# Antibody Fv against a cysteine methyltransferase: interface swaps, step by step

The target is a cysteine methyltransferase from Gammaproteobacteria.

Target sequence: MALSLDLKRSIWQVVASIPVGRVATYGQIASMAGQPGRARWVGRLLSELPQATTLPWHRVVNASGQITNPHALIQIQRLALEGIKVNNARLSLKQHQWQP

Starting binder, an antibody Fv with heavy chain (H:) and light chain (L:), each numbered sequentially: VH: EVQLQESGPSLVKPSQTLSLTCSVTGDSITSNMWSWIRKFPGNKLEYMGYILSGRGTGYHPSLKSRISITRDTSKNQYYLQLNSVTTEDTATYYCASNNLEVWGAGTTVTVSS VL: DIVLTQSPATLSVTPGDSVSLSCRASQSIFIELHWYQQKSHESPRLLIKYEFFQHSGIPSRFSGSGSGTDFTLSINSVETEDFGMYFCQQTATQPRTFGGGTKLEIK

Predicted starting complex, target first:
């Protein structure tokens, strides 16, 4: 099923709302965008973002706090600039997960 | 609530260094991204640069040779230094938080002999 | 540098009118267009981020739309406190740039 523009905008809005120094999981983003259970769709949509975007895709991680996207080194570097420590491609959700 | 306030000289002579301070209350300087913006006469806005919580900086390319943005965590302040000013640097200078969501009141700096 | 062209330069309206302010980018900037308001003797305030996301505390009469190069700020039923300058800003490409502004004034 193709993602509608309204669904894309909802997902983008939730991602744009993640504060500096906090992270969210793909499932958390999907649920907050009204699409519970659709974590895979969030991952696909974020992979399609323009290379130069300032939308904070780097603040999105999987359910275990692992960084699994193809741009992991860039993501780790951006998180470090925000004070988030990543060890072995994993960060602490307990310490850093956004709790809106 | 987060509040920002600029301070520094209102008059600077050409070729001197403009130094401004942004004092931050309601948030730690290390928990956010902090920016400097200026507004020229005629309502033209220019984004000058930023400093991140991890101390990384980014500067406008036209200012890169003359600009420095630094911070002092013990005072909860961050700073703008602009070297070798000319009359074209006359502007109102603002400090602002992440994504320009909160702005200081602004301070007008005139560069004149 | 990405040039943002705002039009019109001045828009004169009566309170209660609905208006649209235009911002055109010299190249595609995705949704990375933000809108600010600056009233006389005040600092700018953020209205809309990322094309259409209304910032917290901003009245619902403000909304945004766009198509990657052509962006619109809409104000439904202008109120007296809305008069002032409106600026767009892009964050897609360094340096980040602002438009030249639109002055919204009472007719």
């Amino acid at each position: 099923m193709a993602l509608s523009l309204d669904l894309k905008r909802s997902i983008w809005q939730v991602v744009a709302s993640i504060p500096v120094g906090r992270v969210a999981t793909y499932g958390q983003i999907a649920s907050m965008a009204g699409q519970p259970g659709r974590a895979r769709w969030v991952g696909r949509l974020l992979s399609e973002l323009p290379q130069a975007t300032t939308l904070p895709w780097h603040r999105v991680v999987n359910a275990s706090g692992q960084i699994t996207n193809p741009h992991a080194l860039i993501q780790i570097q951006r998180l470090a600039l925000e004070g988030i420590k990543v060890n072995n491609a994993r960060l602490s959700l307990k310490q850093h997960q956004w709790q809106p | 609530e987060v509040q920002l306030q600029e301070s520094g000289p209102s008059l600077v002579k050409p070729s001197q260094t403009l130094s401004l301070t942004c004092s931050v209350t309601g948030d730690s300087i290390t928990s956010n991204m902090w920016s400097w913006i200026r507004k020229f006469p005629g309502n033209k806005l220019e984004y000058m640069g930023y400093i991140l919580s991890g101390r990384g900086t980014g500067y406008h390319p036209s200012l890169k040779s003359r600009i420095s943005i630094t911070r002092d965590t013990s005072k909860n302040q961050y700073y703008l230094q602009l070297n070798s000013v000319t009359t074209e640097d006359t502007a109102t200078y603002y400090c602002a938080s992440n994504n320009l969501e909160v702005w200081g009141a602004g301070t007008t700096v005139t560069v004149s002999s | 540098d990405i040039v943002l062209t705002q039009s019109p330069a001045t828009l004169s309206v009566t309170p209660g009118d609905s208006v649209s302010l235009s911002c055109r980018a010299s190249q595609s900037i995705f949704i990375e267009l933000h809108w600010y308001q600056q009233k006389s003797h005040e600092s700018p305030r953020l209205l809309i981020k990322y094309e259409f996301f209304q910032h917290s505390g901003i009245p619902s009469r403000f909304s945004g739309s766009g198509s990657g190069t052509d962006f619109t700020l809409s104000i439904n039923s202008v109120e007296t406190e809305d008069f002032g300058m409106y600026f767009c800003q892009q964050t897609a490409t360094q340096p980040r740039t602002f438009g030249g502004g639109t002055k919204l004034e009472i007719k």

All structures and effects here are computed, not measured: each effect rests on how favorably a structure prediction model rates the interface.

## Light chain: the CDR1 and CDR2 surface

Step 1 is a single swap, L:p.Lys49Ser, in the framework just before CDR2. Once the L:p.Lys49Ser variant is adopted, the binder is predicted to bind about as before. Lys49 has no lasting contact with the target, and neither does Ser49. Removing a long, charged side chain probably costs little where it wasn't touching anything. The parent sequence stays as it is.

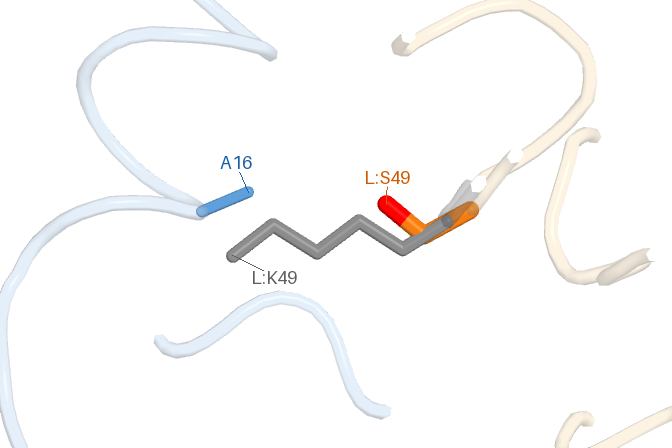
Close-up of L:p.Lys49Ser near the target's Ala16, with the old side chain gray, the new one orange and the target blue. These views use one predicted model apiece and draw its polar contacts as dashes; the discussion ignores those that don't recur across predictions.

Step 2 combines L:p.Ile31Val in CDR1 with L:p.Tyr50Trp and L:p.Phe52Pro in CDR2. According to the structural model, this trio strongly decreases binding to the target. In the parent sequence, Ile31 packs against the target's Trp12, Phe52 covers Arg9 and Trp12, and Tyr50 packs on Ala16, Thr54 and Leu55 while hydrogen-bonding to Thr54. The variant has no reliable predicted placement, so its new contacts can't be read. Losing the aromatic ring at 52 is a plausible contributor, but the three swaps can't be separated. The parent sequence is kept.

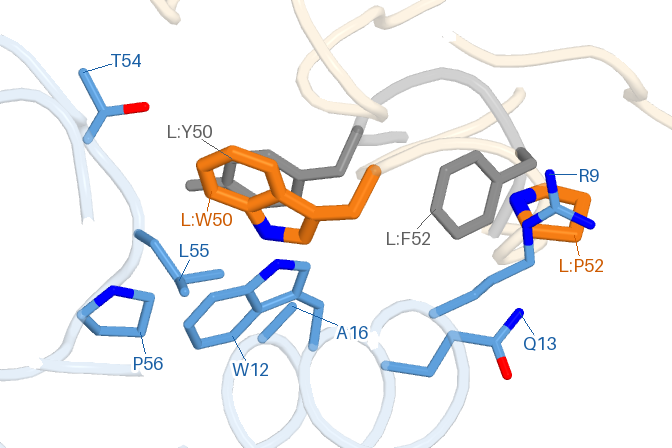
Close-up of L:p.Tyr50Trp and L:p.Phe52Pro, with the target's Arg9, Trp12, Gln13, Ala16, Thr54, Leu55 and Pro56.

Step 3 pairs L:p.Ile31Thr with L:p.Lys49Asn. Relative to the parent sequence, the pair is predicted to bind far worse. Ile31 starts out packed on the target's Trp12, while Lys49 again touches nothing steadily. The model can't place this variant with confidence either. Thr is more polar than Ile, so it may be a poorer partner for Trp12, though Asn49 isn't tested alone. The parent sequence carries on.

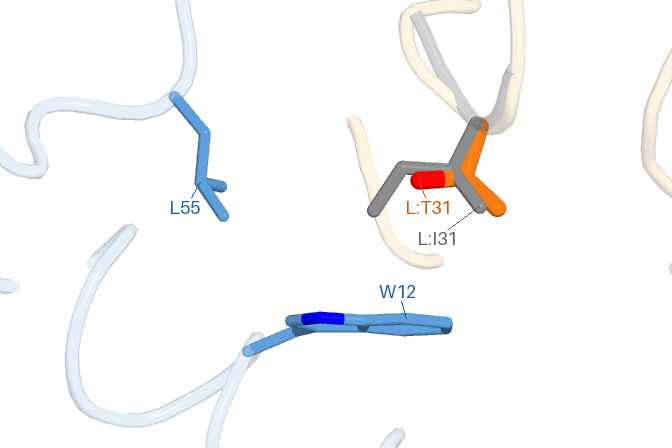
Close-up of L:p.Ile31Thr, the variant laid onto the earlier design's pose, with the target's Trp12 and Leu55.

Step 4 brings together L:p.Phe30Val in CDR1 and L:p.Tyr50Val and L:p.Phe52Gln in CDR2. The variant's affinity for the target is estimated to be far lower than that of the parent sequence. Phe30 packs on the target's Trp12, Leu49 and Pro50, and Tyr50 and Phe52 hold the contacts described in step 2. All three aromatic rings go at once, and no dependable binding pose comes out. The loss of aromatic surface is the likely theme, without saying which ring matters most. The parent sequence is unchanged.

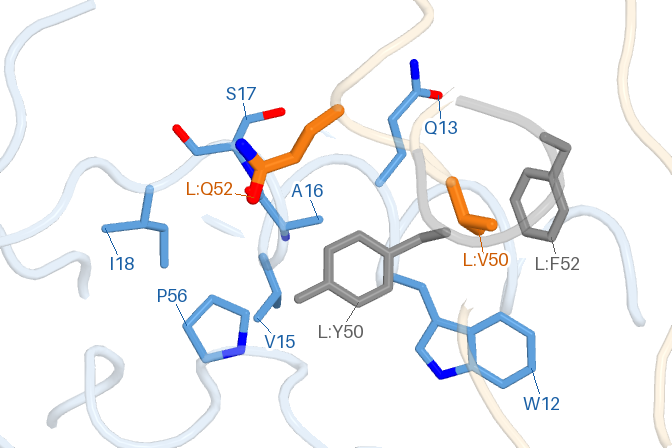
Close-up of L:p.Tyr50Val and L:p.Phe52Gln, the variant laid onto the earlier design's pose, with the target's Trp12, Gln13, Val15, Ala16, Ser17, Ile18 and Pro56.

## Heavy chain CDR2, with light chain CDR2

Step 5 moves to the heavy chain with H:p.Leu52Tyr and H:p.Ser53Pro, neighbors in CDR2. It would seem that this pair leaves affinity for the target much higher, by prediction. Residue 52 packs on the target's Leu81 before and after. Ser53 only grazes Leu81, Glu82 and Gly83, whereas Pro53 packs on Val20 and Glu82. The added nonpolar surface at 53 may help, but the swaps arrive together. Both are carried forward into the new parent sequence.

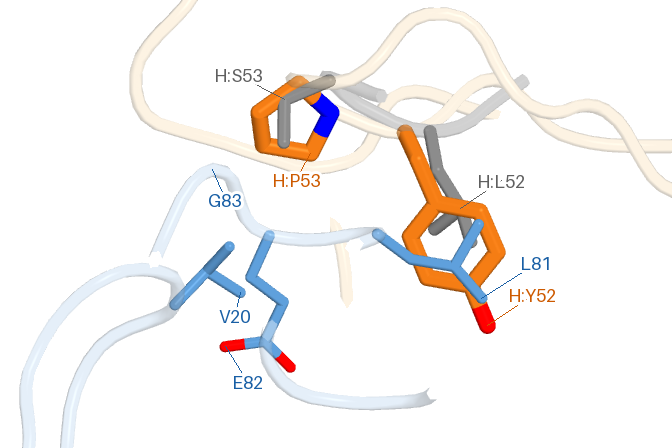
Close-up of H:p.Ser53Pro and H:p.Leu52Tyr, with the target's Val20, Leu81, Glu82 and Gly83.

Step 6 takes H:52 back with H:p.Tyr52Leu and adds L:p.Phe53Ile in light chain CDR2. The interaction between the target and this variant is predicted to be essentially unaffected. Leu52 still packs on the target's Leu81. L:Phe53 packs on Arg9, Trp12 and Gln13, and Ile53 keeps only Gln13. Both replacements stay hydrophobic, which may be why little changes, although two opposing effects could also cancel. Neither swap is kept.

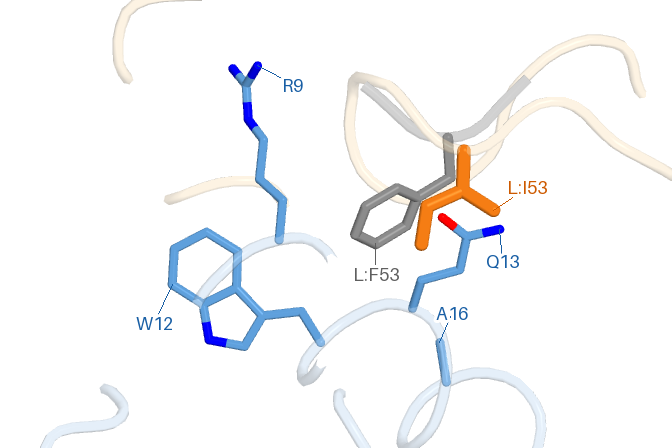
Close-up of L:p.Phe53Ile, with the target's Arg9, Trp12, Gln13 and Ala16.

## Light chain CDR3, with heavy chain CDR1

Step 7 is L:p.Thr91Ser alone, in CDR3. Once the L:p.Thr91Ser variant is adopted, the binder is predicted to bind the target more loosely. Thr91 hydrogen-bonds to the target's Thr54, and so does Ser91, so the listed contacts don't explain the drop. Ser is smaller by one methyl group, which may matter in a tight spot, but that is only a guess. Thr91 stays.

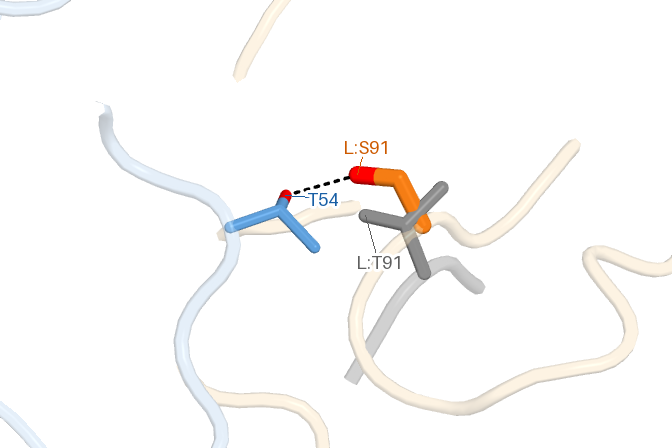
Close-up of L:p.Thr91Ser, with the target's Thr54.

Step 8 joins H:p.Ser31Lys and H:p.Asn32Asp in heavy chain CDR1 with L:p.Thr91Leu. According to the structural model, the combination decreases binding to the target. Both heavy chain positions make only marginal contact with the target's Val20, before and after. At L:91, the hydrogen bond to Thr54 gives way to packing on the same residue. Leu's side chain can't hydrogen-bond, a likely part of the cost, though the charge changes in CDR1 can't be excluded. The parent sequence holds.

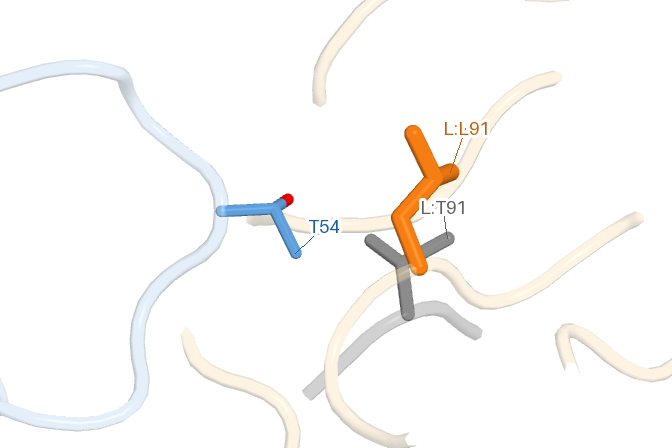
Close-up of L:p.Thr91Leu, with the target's Thr54.

## Aromatic and glycine positions in the two CDR2 loops

Step 9 makes three light chain swaps: L:p.Ile31Leu, L:p.Phe52Gln and L:p.Phe53Gln. Relative to the parent sequence, the variant is predicted to bind far worse. Ile31 packs on the target's Trp12, Phe52 on Arg9 and Trp12, and Phe53 on Arg9, Trp12 and Gln13. The model offers no trustworthy arrangement for the replacements. Two polar Gln side chains in place of two Phe rings probably fit poorly beside Trp12. The parent sequence is retained.

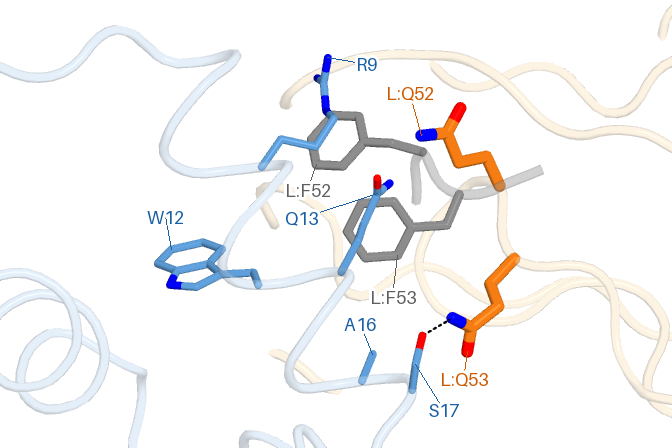
Close-up of L:p.Phe53Gln and L:p.Phe52Gln, with the target's Arg9, Trp12, Gln13, Ala16 and Ser17.

Step 10 tries H:p.Tyr52Trp with L:p.Phe52Thr and L:p.Phe53Trp. The variant's affinity for the target is estimated to be far lower than that of the parent sequence. H:Tyr52 packs on the target's Leu81, and the two Phe residues cover Arg9, Trp12 and Gln13. Once more the predicted pose is too uncertain to read. Thr at L:52 gives up an aromatic ring for a small polar side chain, a reasonable suspect, but the two Trp swaps are not cleared. Nothing is carried forward.

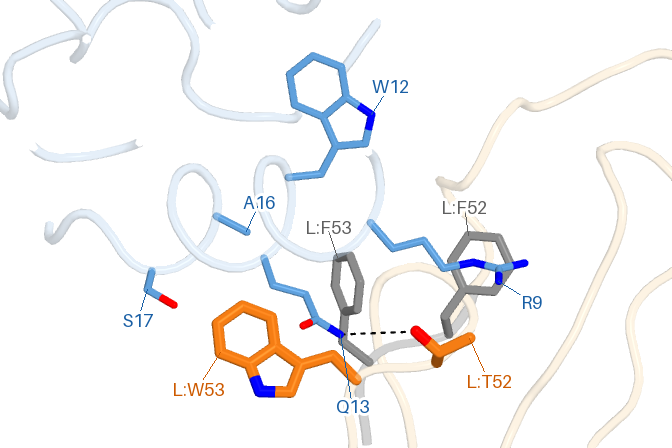
Close-up of L:p.Phe53Trp and L:p.Phe52Thr, with the target's Arg9, Trp12, Gln13, Ala16 and Ser17.

Step 11 changes heavy chain CDR2 at three places: H:p.Pro53Leu, H:p.Gly54Lys and H:p.Gly56Ala. It would seem that this set leaves affinity for the target lower, by prediction. Pro53 packs on the target's Val20 and Glu82; Leu53 packs on Leu81 and Glu82. Gly54 shares a backbone-to-backbone hydrogen bond with Leu81, but Lys54 only packs there. Position 56 stays marginal. The lost hydrogen bond is a likely factor, not an isolated one. The parent sequence remains.

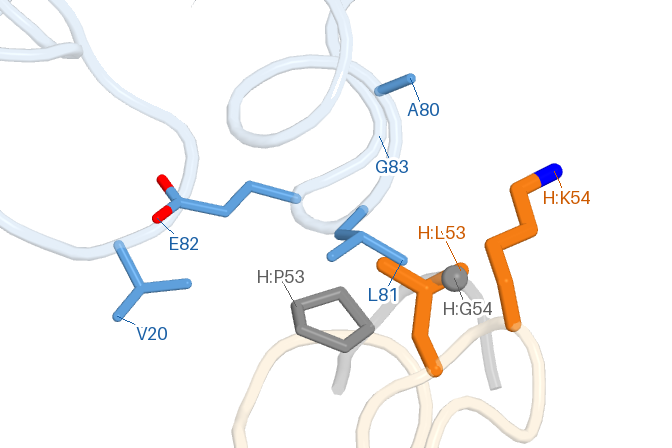
Close-up of H:p.Pro53Leu and H:p.Gly54Lys, with the target's Val20, Ala80, Leu81, Glu82 and Gly83.

Step 12 is a lone swap in light chain CDR2, L:p.Tyr50Ile. The interaction between the target and this variant suffers badly in the prediction. Tyr50 packs on the target's Ala16, Thr54 and Leu55 and hydrogen-bonds to Thr54, including its backbone. Ile50 has no confidently modelled position. Ile is hydrophobic but has no hydroxyl group, so it can't replace those hydrogen bonds. Here the effect belongs to position 50 alone, and Tyr50 stays.

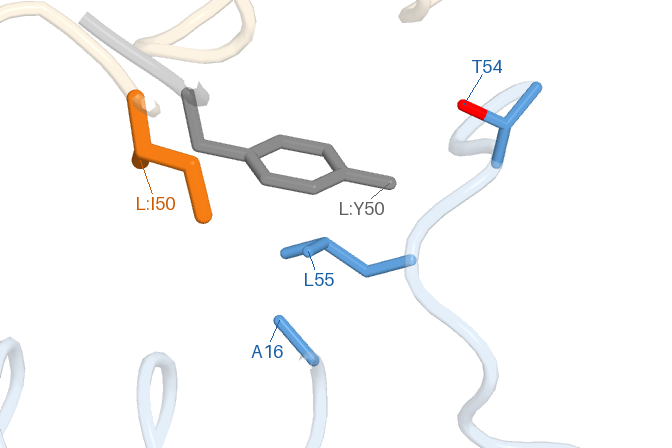
Close-up of L:p.Tyr50Ile, with the target's Ala16, Thr54 and Leu55.

Step 13 is also a single swap, H:p.Gly54Asn. Once the H:p.Gly54Asn variant is adopted, the binder is predicted to bind the target more tightly. The backbone-to-backbone hydrogen bond with the target's Leu81 survives. Asn54 also packs on Leu81, and its side chain hydrogen-bonds to the backbone of Ala80. A small polar amide probably suits this exposed backbone. Asn54 joins the parent sequence.

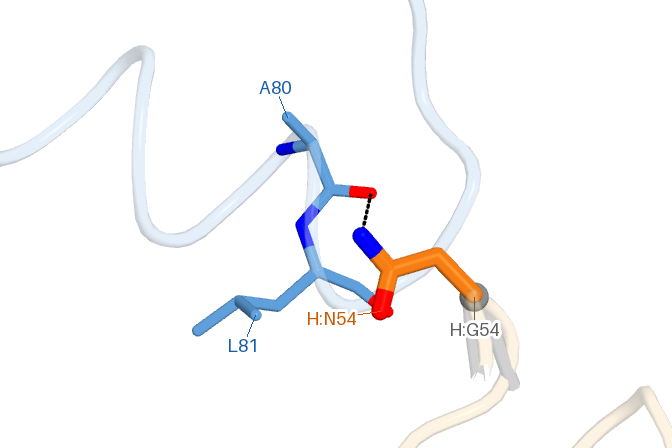
Close-up of H:p.Gly54Asn, with the target's Ala80 and Leu81.

## Light chain: the three CDRs together

Step 14 combines L:p.Glu32Asp in CDR1, L:p.Phe53Ile in CDR2 and L:p.Ala92Phe in CDR3. According to the structural model, the trio increases binding to the target. Asp32 keeps Glu32's hydrogen bonds to Thr53 and Thr54 but packs only on Thr53. Ile53 keeps Gln13 and drops Arg9 and Trp12. Ala92 merely brushes Ala52, while Phe92 packs on Pro50, Ala52 and Thr53. Elsewhere, L:Phe30 adds Thr53 and L:Glu51 forms a salt bridge with Arg9. The larger surface at 92 may contribute, but credit can't be divided. All three swaps are carried forward.

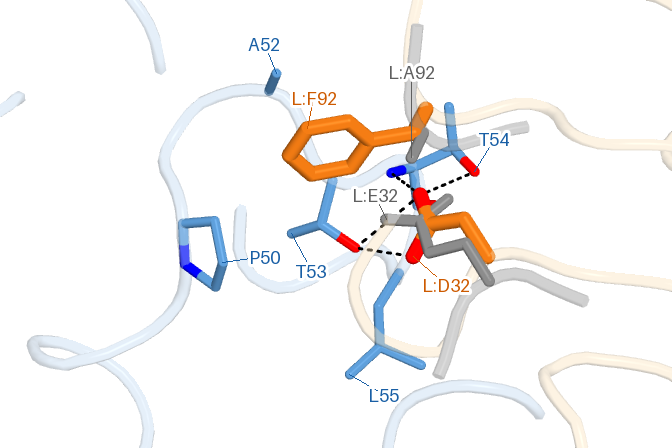
Close-up of L:p.Glu32Asp and L:p.Ala92Phe, with the target's Pro50, Ala52, Thr53, Thr54 and Leu55.

Step 15 tests L:p.Ile53Pro by itself. Relative to the parent sequence, the variant is predicted to bind worse. Ile53 packs on the target's Gln13, and Pro53 makes no steady contact. The neighboring L:Phe52 picks up Gln13 and Ala16, which evidently doesn't compensate in the model. Pro's smaller, more rigid side chain may simply not reach. Ile53 stays.

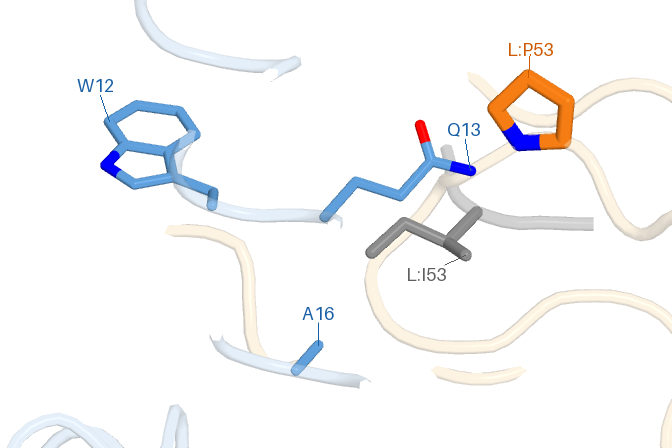
Close-up of L:p.Ile53Pro, with the target's Trp12, Gln13 and Ala16.

Step 16 pairs L:p.Asp32Ser with L:p.Ile53His. The variant's affinity for the target is estimated to be far lower than that of the parent sequence. Ser32 loses all of Asp32's contacts with Thr53 and Thr54, while His53 still packs on Gln13. L:Tyr50 also loses packing and a hydrogen bond at Thr54, and L:Phe30 leaves Thr53. New contacts from L:Phe52, L:Gly66 and L:Thr91 don't make up for it. The missing acidic group at 32 is the likelier cause, though His53 isn't ruled out. The parent sequence stands.

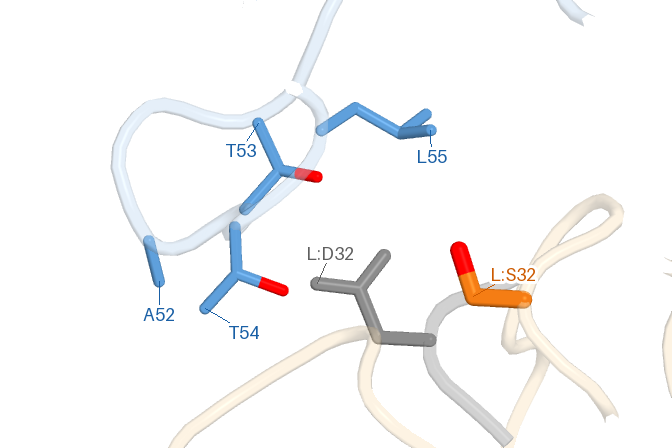
Close-up of L:p.Asp32Ser, with the target's Ala52, Thr53, Thr54 and Leu55.

Step 17 returns to CDR3 with L:p.Thr91Tyr. It would seem that this swap leaves affinity for the target about where it was, by prediction. Thr91 hydrogen-bonds to and packs on the target's Thr54. Tyr91 packs there too, with the hydrogen bond now coming from its backbone. Keeping both kinds of contact may explain the small effect. Thr91 is retained.

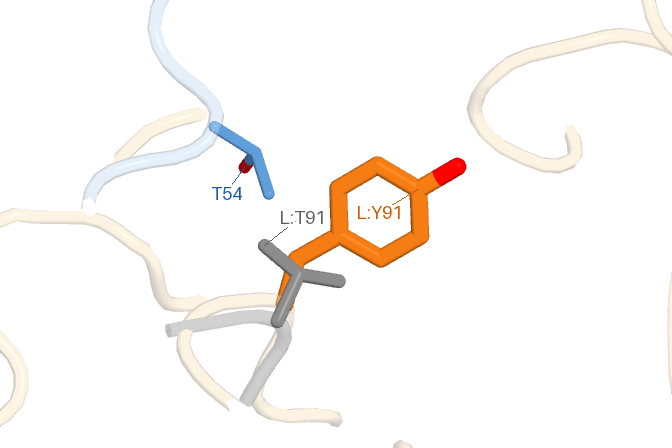
Close-up of L:p.Thr91Tyr, with the target's Thr54.

## Heavy chain CDR1 and CDR2, with light chain CDR1

Step 18 combines H:p.Asn32Ser, H:p.Asn54Asp and L:p.Phe30Met. The interaction between the target and this variant suffers heavily in the prediction. Asp54 loses every contact Asn54 makes with Ala80 and Leu81, and Ser32 loses a marginal one with Val20. Met30 keeps Trp12 and Leu49 and adds Leu55, but gives up Pro50 and Thr53. The whole pose shifts, and H:Pro53 trades Val20 and Glu82 for Leu81. Asp's negative charge may suit position 54 poorly, but the swaps aren't separable. The parent sequence is left unchanged.

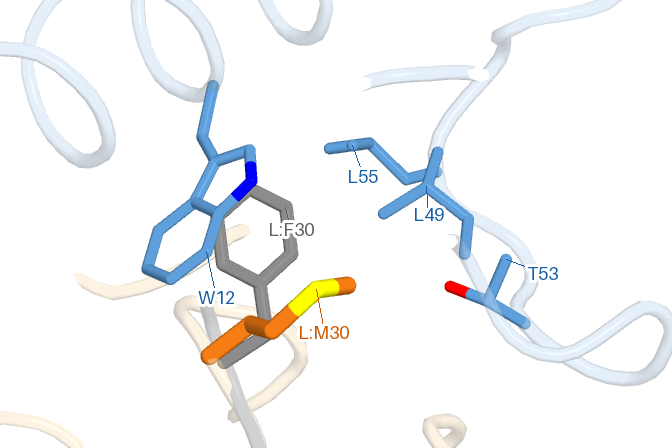
Close-up of L:p.Phe30Met, the old binder laid onto the new pose, with the target's Trp12, Leu49, Thr53 and Leu55.

## The final design

The best design overall is the parent sequence from step 14. It carries H:p.Leu52Tyr, H:p.Ser53Pro, H:p.Gly54Asn, L:p.Glu32Asp, L:p.Phe53Ile and L:p.Ala92Phe, and is predicted to bind far better than the starting binder.

Final binder: VH: EVQLQESGPSLVKPSQTLSLTCSVTGDSITSNMWSWIRKFPGNKLEYMGYIYPNRGTGYHPSLKSRISITRDTSKNQYYLQLNSVTTEDTATYYCASNNLEVWGAGTTVTVSS VL: DIVLTQSPATLSVTPGDSVSLSCRASQSIFIDLHWYQQKSHESPRLLIKYEFIQHSGIPSRFSGSGSGTDFTLSINSVETEDFGMYFCQQTFTQPRTFGGGTKLEIK

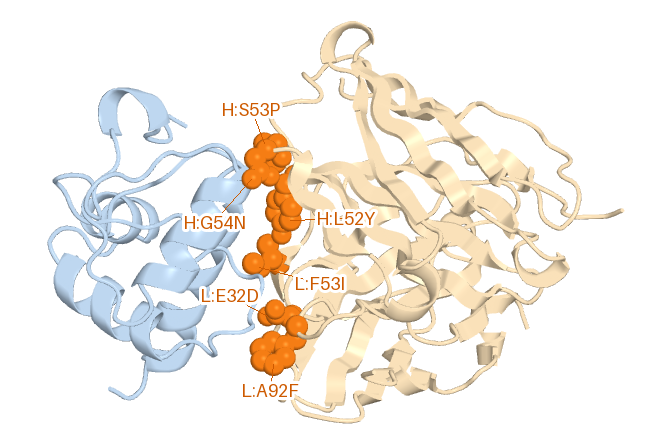
The whole final complex, target pale blue and binder pale orange, with the side chains that differ from the start as orange spheres.

## What this target wants from a binder

The predictions favor a light chain with an aromatic and hydrophobic face for the target's Trp12, supplied by L:Phe30, L:Ile31 and L:Phe52. Every combination that alters one of them is predicted to fare far worse, though none is tested alone. L:Tyr50 has firmer support: Ile by itself is very costly in the model, so a ring with a hydroxyl looks important beside Thr54.

At L:32, an acid that can hydrogen-bond to Thr53 and Thr54 is favored, and Ser is best avoided. L:91 should keep a hydrogen bond to Thr54: Thr and Tyr look equivalent, while Ser is predicted to do worse for reasons the contacts don't show. L:53 tolerates Phe or Ile in the combinations tried, but Pro alone lowers the predicted affinity. Phe at L:92 looks useful, with its share of the gain unproven.

On the heavy chain, Asn at H:54 is the clearest single predicted gain, reaching Ala80 and Leu81; Lys and Asp there appear only in weaker combinations. Pro at H:53 is favored next to Val20 and Glu82, and H:52 seems content with Tyr or Leu against Leu81. L:49 touches nothing, and Ser there changes little, so effort is probably better spent elsewhere.